User: The target is a response regulator transcription factor from Chloroflexota.

Target sequence: MQKAVFIGADPQVAEIVRLGICLRWPDVTPLIATTGTGGLELVKEEKPDLVLLKPDFPDKSLTEVVRELREFSDVPLVVLNHQSNDLEHVTALEAGADEYIQLPCELSELTFKVWSLMRRTGSRKSGKAAEPLTKGELKVDPSTHEVTLGDRKLSLTPAEFQLTYLLVKNSGAVVPRAEIEKELSKAGLAATGSVKQHIMRLRQKFQDDAKYPMWFANVPGVGYRFIGGQASGRGWSNGFAPMNSKRKAA

Starting binder: SYRERKLIRIVRENGGDIDALGEGIAKADVSPRLKLKLILFAPTAYDEGMPLSEIARQLIEIIRDWFASQ

Computed backbone of the complex, before any changes:
Amino acid sequence: MQKAVFIGADPQVAEIVRLGICLRWPDVTPLIATTGTGGLELVKEEKPDLVLLKPDFPDKSLTEVVRELREFSDVPLVVLNHQSNDLEHVTALEAGADEYIQLPCELSELTFKVWSLMRRTGSRKSGKAAEPLTKGELKVDPSTHEVTLGDRKLSLTPAEFQLTYLLVKNSGAVVPRAEIEKELSKAGLAATGSVKQHIMRLRQKFQDDAKYPMWFANVPGVGYRFIGGQASGRGWSNGFAPMNSKRKAA
Amino acid sequence: SYRERKLIRIVRENGGDIDALGEGIAKADVSPRLKLKLILFAPTAYDEGMPLSEIARQLIEIIRDWFASQ
């Protein structure tokens, strides 16, 4: 998520909303409008990833703002209000809101409901949107954290997934051990084991062999490399073993 | 405590669906600070690829540590 727009005239609600969004997405740009008209213009101009609306502005009704917004945008829309009646809740959703939050609310409810909505609409934390990777029969999906090899689903831990994604993203290139450690540390996974342990578990799950790897090659003193994918008809002239097979006798 | 045990049960019963899990935590009758701690952890871990079973297990550990500290 890169931009969020709050439309509402109450500065106390605006601050709670800002806190809830910024706690979850610290890199977000929070924008505010205190009128319905100003809010609609701000959404047209900035094209935010999220709109939050408190219908306490002086110039338009809740229904007017939501309907006008939906004429030009499918942006995820959350309505917040103090009313605890089903009529306003239903009215907001029928007009085109995606979520309704009754105030007062705890910050945990706000942050979770917004996160859940953003996940369901396919929007992500801004910055590094991770793309699905496909290499032959291998599919690595960062959205679901699923890895499949042909018809087989591989059950990877978070550290194993991050390592797989990093190596497959850089397929054919050596990823230095220090870079792998840095990426695991950024994800809060540094305490889950060493890179070597994660590679061993990945080899087990991929049914790979450390001496004659088909998927993950060790480059001693440097790091690891993803070498797998489409092995049939590979560029090895007239050899029948993949190049990963070393000429060393065991 | 029974508040600790009730919250752990909510996590176990809803551990198969991240949305149900978060809604259950948000509605729990426990400290708002504890709920915020859980809700900052679980979605972040989910976005980073932690399996739901591991998220649930770590949430339970956080809950137990919280009530053990007070």

All structures and binding outcomes here are computed predictions, not measurements.

Round 1 makes P32->A, L36->Q and P43->M in the binder's third helix. P32 rests on target E106, L36 on L107 and S108, and P43 on W115. What happens?

Reply: Predicted binding is improved, making this the current lead. The pose shifts, with A32 losing steady contact and Q36 only grazing the target. M43 lies against target R24, T111, F112 and W115, while binder L40 reaches R24. Methionine's longer reach may help, though the three mutations share the result.

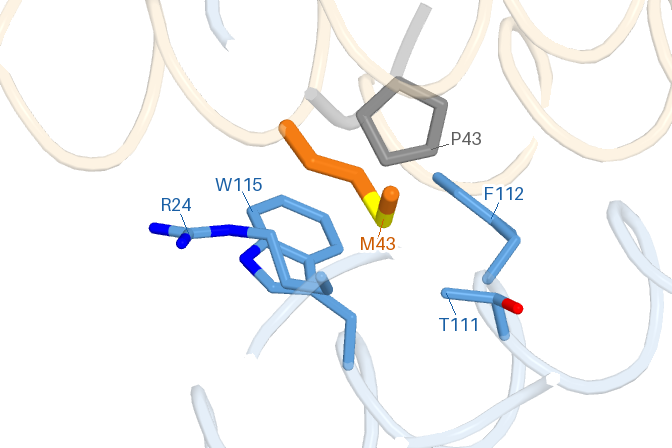
P43->M beside target R24, T111, F112 and W115, with the old side chain gray, the new one orange and target residues blue. Throughout, dashed lines are the polar contacts of just the one model drawn; a bond that most other predictions lack is treated as absent in the text.

User: Round 2 is A26->V in the second helix, where alanine touches target E109.

Reply: This improves predicted binding and is carried forward. In an adjusted pose, valine meets target S108 as well as E109, so its extra methyl groups probably fill spare room.

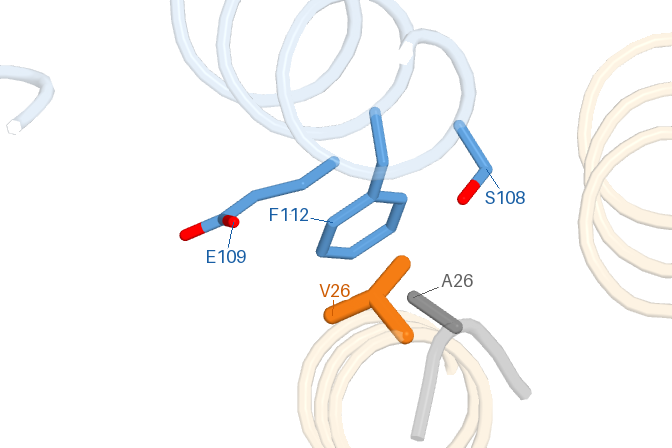
A26->V with target S108, E109 and F112.

User: Round 3 combines D19->N, K35->D and M50->L. D19 hydrogen-bonds to target S116 and forms a salt bridge with R119, K35 bridges to E106, and loop residue M50 touches P158.

Reply: Predicted binding is greatly reduced. Both salt bridges disappear, N19 keeps just a hydrogen bond to target R119, and L50 has no stable partner. Binder D29 also ends up near the like-charged target E106. Poorer charge pairing is the likely cause.

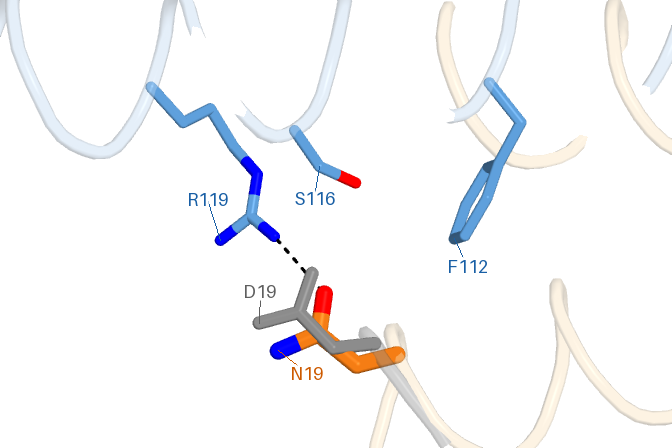
D19->N with target F112, S116 and R119.

User: What about M50->F alone in round 4, changing the residue on target P158?

Reply: Predicted binding is essentially unchanged, so the current lead stays. The pose moves and F50 makes no lasting contact, suggesting that touching target P158 matters little.

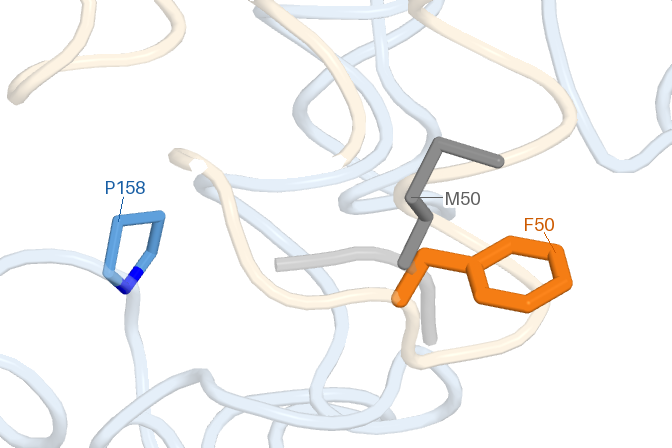
M50->F near target P158.

User: Round 5 tries I39->Q in the third helix. The isoleucine sits against target S108 and F112.

Reply: The mutation sharply reduces predicted binding. Glutamine retains target F112, but both it and binder V26 lose S108 as the pose changes. A flexible polar side chain seems a poor replacement for isoleucine's branched shape.

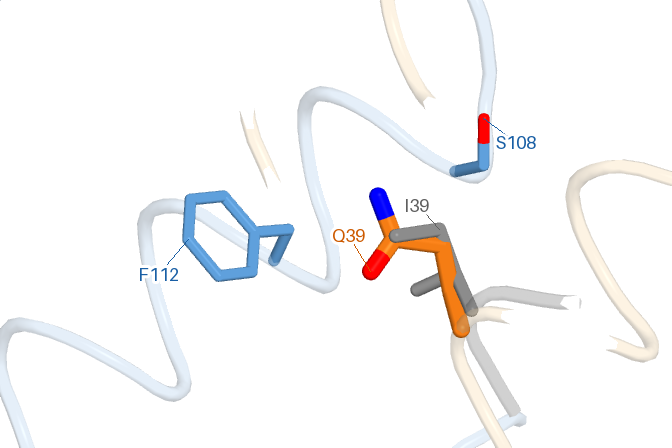
I39->Q with target S108 and F112.

User: Round 6 brings E23->Y, D47->V and E48->L. Binder E23 and E48 only brush target F112 and Q162, respectively. D47 forms a salt bridge with target R24, and both hydrogen-bonds to and leans on W115.

Reply: Predicted binding is heavily reduced, and no reliable pose emerges. Valine can supply neither of D47's polar bonds, which is a plausible but unisolated cause.

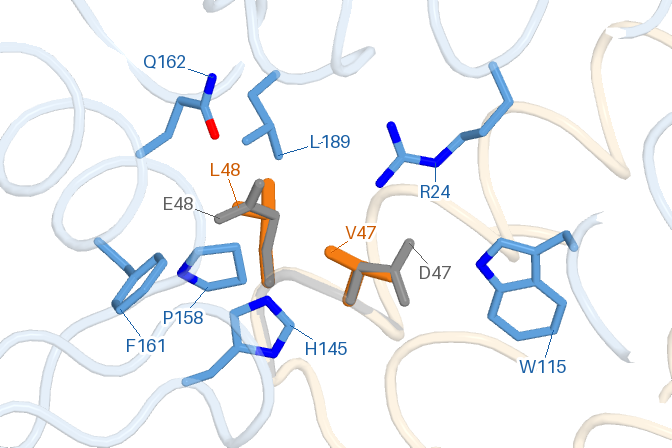
D47->V and E48->L laid onto the earlier pose, near target R24, W115 and Q162.

User: In round 7 come I18->Y, E48->D and M50->Q. I18, in the second helix, lies on target W115, E48 skims Q162, and M50 touches P158.

Reply: Here predicted binding is much reduced. Y18 still meets target W115, D48 and Q50 have no steady contacts, and binder M43 slips off F112. The bulkier tyrosine may be what displaces the binder.

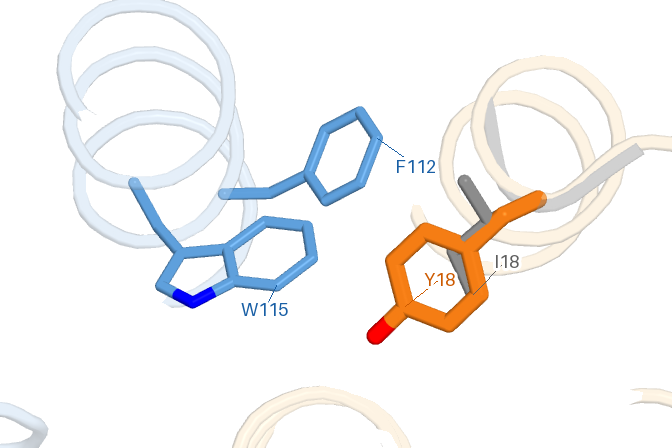
I18->Y with target F112 and W115, the old binder laid onto the new pose.

User: Round 8 makes I39->A, M43->L and D47->N. I39 contacts target S108 and F112, M43 spans R24, T111, F112 and W115, and D47 bonds to R24 and W115.

Reply: Predicted binding is strongly reduced, with no dependable pose to inspect. Shrinking position 39 and neutralizing position 47 could each contribute, as could the leucine.

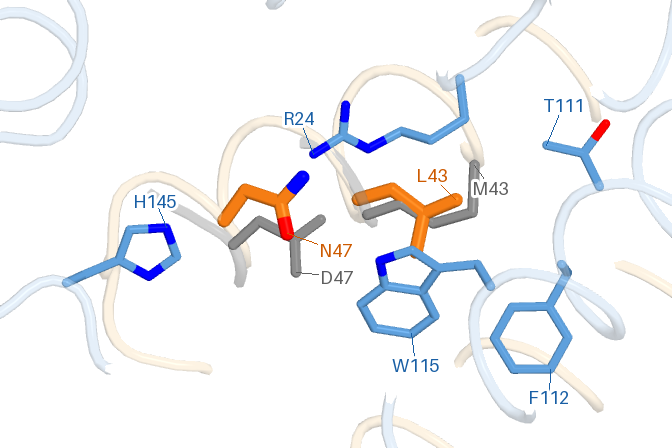
M43->L and D47->N laid onto the earlier pose, near target R24, F112 and W115.

User: Round 9 has D19->S, E23->D and D47->E. D19 bonds to target S116 and R119, binder E23 grazes F112, and D47 holds R24 and W115.

Reply: These mutations reduce predicted binding. Although the pose shifts, E47 preserves the aspartate's interactions and D23 still grazes target F112. S19 loses both polar bonds, making it the likeliest cause.

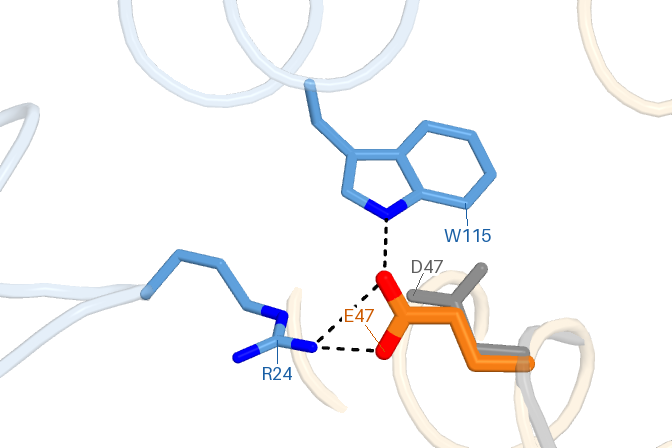
D47->E with target R24 and W115, the old binder laid onto the new pose.

User: How about V26->A, D47->Y and E48->K for round 10? V26 covers target S108 and E109, D47 engages R24 and W115, and E48 scarcely reaches Q162.

Reply: Predicted binding is reduced by a wide margin, and the pose is uncertain. Undoing the helpful valine while removing the acid opposite target R24 probably accounts for much of this.

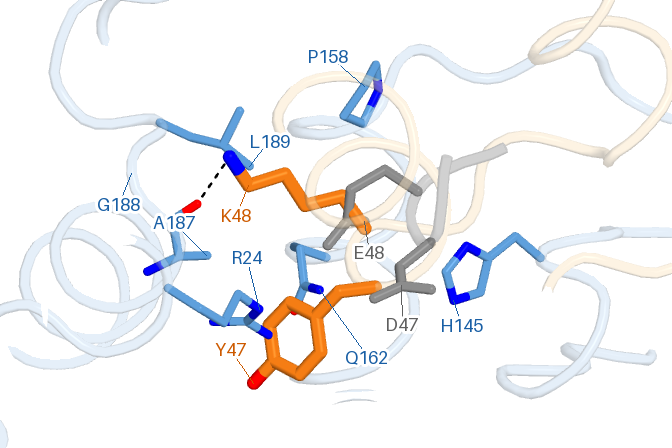
D47->Y and E48->K near target R24, P158 and Q162.

User: Round 11 is G22->S, at a second-helix glycine in faint contact with target F112.

Reply: Predicted binding is reduced. Binder S22 and E23 now press on target F112, while binder I39 and M43 lose it. Even a small side chain here appears to push better partners off the ring.

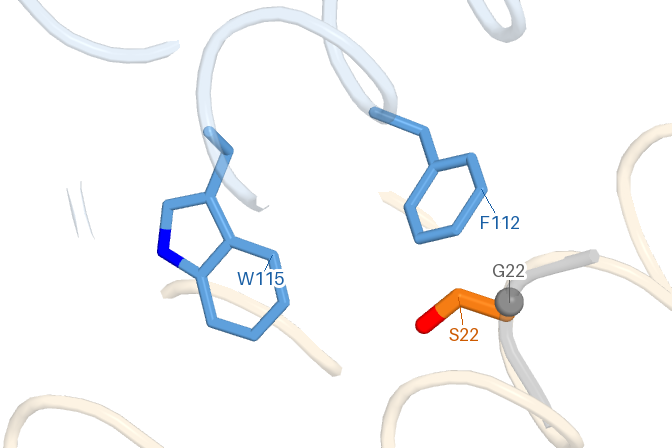
G22->S with target F112 and W115.

User: Round 12 groups D19->A, A32->E and K35->Q. D19 pairs with target S116 and R119, A32 lightly touches E106, and K35 forms a salt bridge with E106.

Reply: The result is greatly reduced predicted binding. Both salt bridges vanish, and E32 brings negative charge close to target E106. New hydrogen bonds, from E32 to the target L107 backbone and from Q35 to S108, apparently cannot compensate.

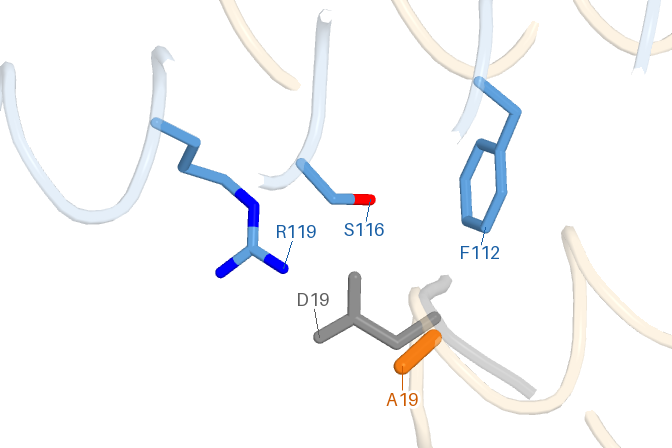
D19->A with target F112, S116 and R119.

User: Round 13 uses K35->D, I39->M and D47->R. K35 pairs with target E106, I39 lies on S108 and F112, and D47 bonds to R24 and W115.

Reply: Predicted binding is severely reduced, leaving no trustworthy pose. Both charge reversals would turn attraction into repulsion, though methionine may add to the loss.

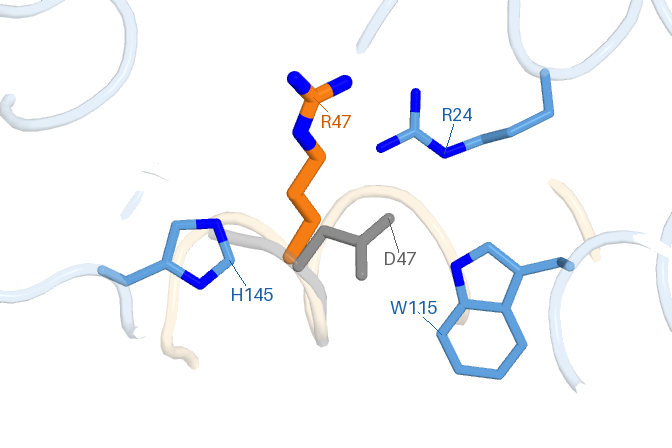
D47->R laid onto the earlier pose, near target R24, W115 and H145.

User: For round 14, take I18->E, D19->L and D47->S. I18 rests on target W115, D19 bonds to S116 and R119, and D47 to R24 and W115.

Reply: Together they reduce predicted binding steeply, and the binder's placement is unresolved. Removing the acids that face two target arginines, while putting a charge against the tryptophan, likely costs too much.

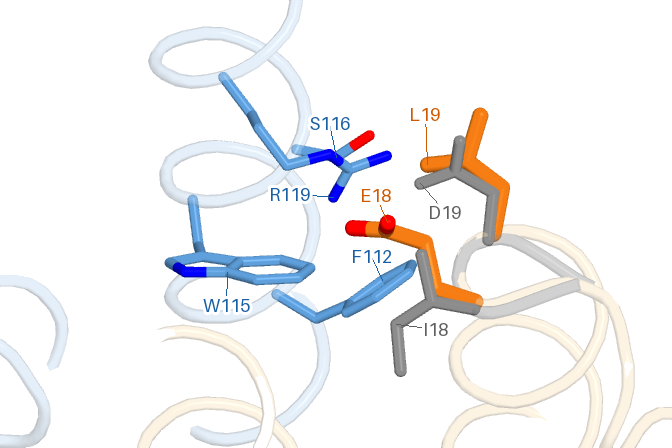
I18->E and D19->L laid onto the earlier pose, near target W115, S116 and R119.

User: Round 15 makes A28->S, Q36->L and M43->T. Loop residue A28 has no steady contact, Q36 touches target L107, and M43 lies across R24, T111, F112 and W115.

Reply: Predicted binding is improved, and this becomes the current lead. S28 stays free, and the restored L36 rests on target L107. In a shifted pose, T43 touches target W115 and R24, hydrogen-bonding to the arginine through both side chain and backbone. Binder T44 also bonds to R24, and binder I39 gains T111. The new bonds around R24 may explain the gain, although no mutation is isolated.

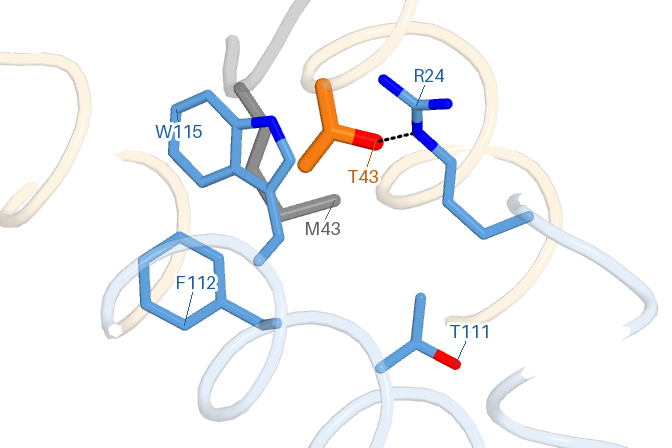
M43->T with target R24, T111, F112 and W115.

User: Round 16 is I39->L. The isoleucine now contacts target S108, T111 and F112.

Reply: Predicted binding is greatly reduced. The pose moves, leucine misses target T111, and binder V26 loses S108. Since leucine matches isoleucine in size and is also nonpolar, the position of the branch seems to matter.

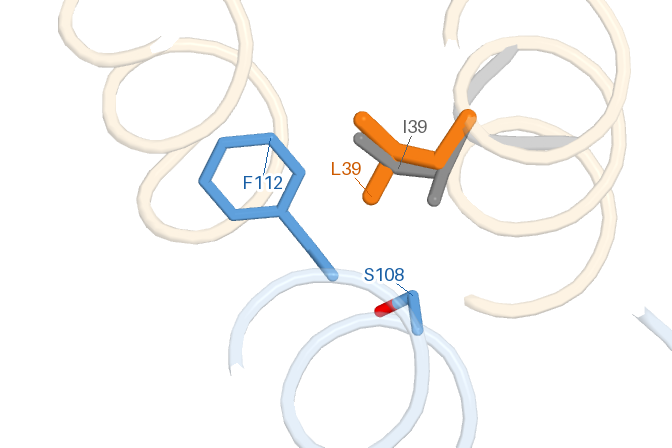
I39->L with target S108 and F112, the old binder laid onto the new pose.

User: Round 17 joins I18->A and A32->F with I39->L. I18 sits on target W115, A32 on E106, and I39 on S108, T111 and F112.

Reply: Again, predicted binding is much reduced. A18 still touches target W115, F32 hardly meets E106, and L39 lacks T111. The leucine caused a large loss alone, so the other two mutations are hard to judge.

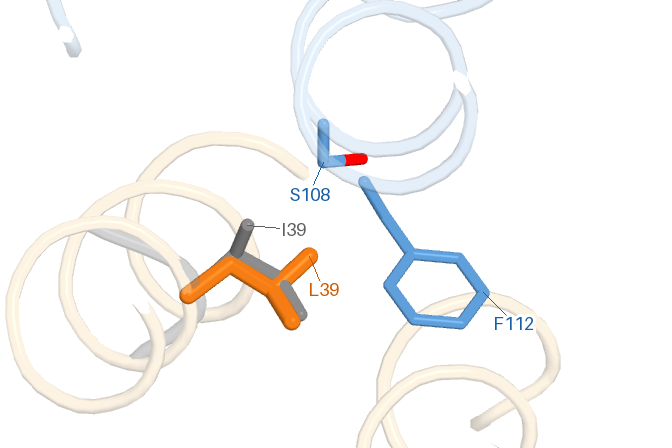
I39->L beside target S108 and F112, the old binder laid onto the new pose.

User: Which design is best overall, and what does this target want?

Reply: The round 15 design, which carries A26->V, A28->S, P32->A and P43->T relative to the start. Its predicted binding is greatly improved, and its interface is modelled with confidence.

Final binder: SYRERKLIRIVRENGGDIDALGEGIVKSDVSARLKLKLILFATTAYDEGMPLSEIARQLIEIIRDWFASQ

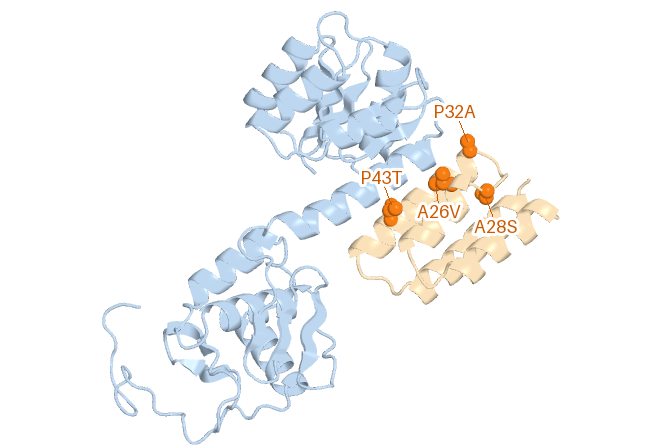
The whole final complex, with the target pale blue, the binder pale orange and side chains that differ from the start as orange spheres.

The predictions favor a closely fitted nonpolar center. Binder I39 sits on target S108, T111 and F112, and V26 on S108, E109 and F112, while glycine at binder position 22 leaves room for the ring. Binder I18 and Y46 rest on target W115, L36 on L107, and L40 on L23 and R24.

Around that center they favor complementary polar groups: binder D19 for target S116 and R119, K35 for E106, and D47 for R24 and W115, with binder T43 and T44 also hydrogen-bonding to R24. The evidence for these comes from combined mutations, so their individual worth is less certain. Binder position 50 appears to contribute little.

The predictions argue against replacing binder I39, even with leucine, enlarging G22, removing or reversing the salt-bridging charges, or placing an acid beside target E106.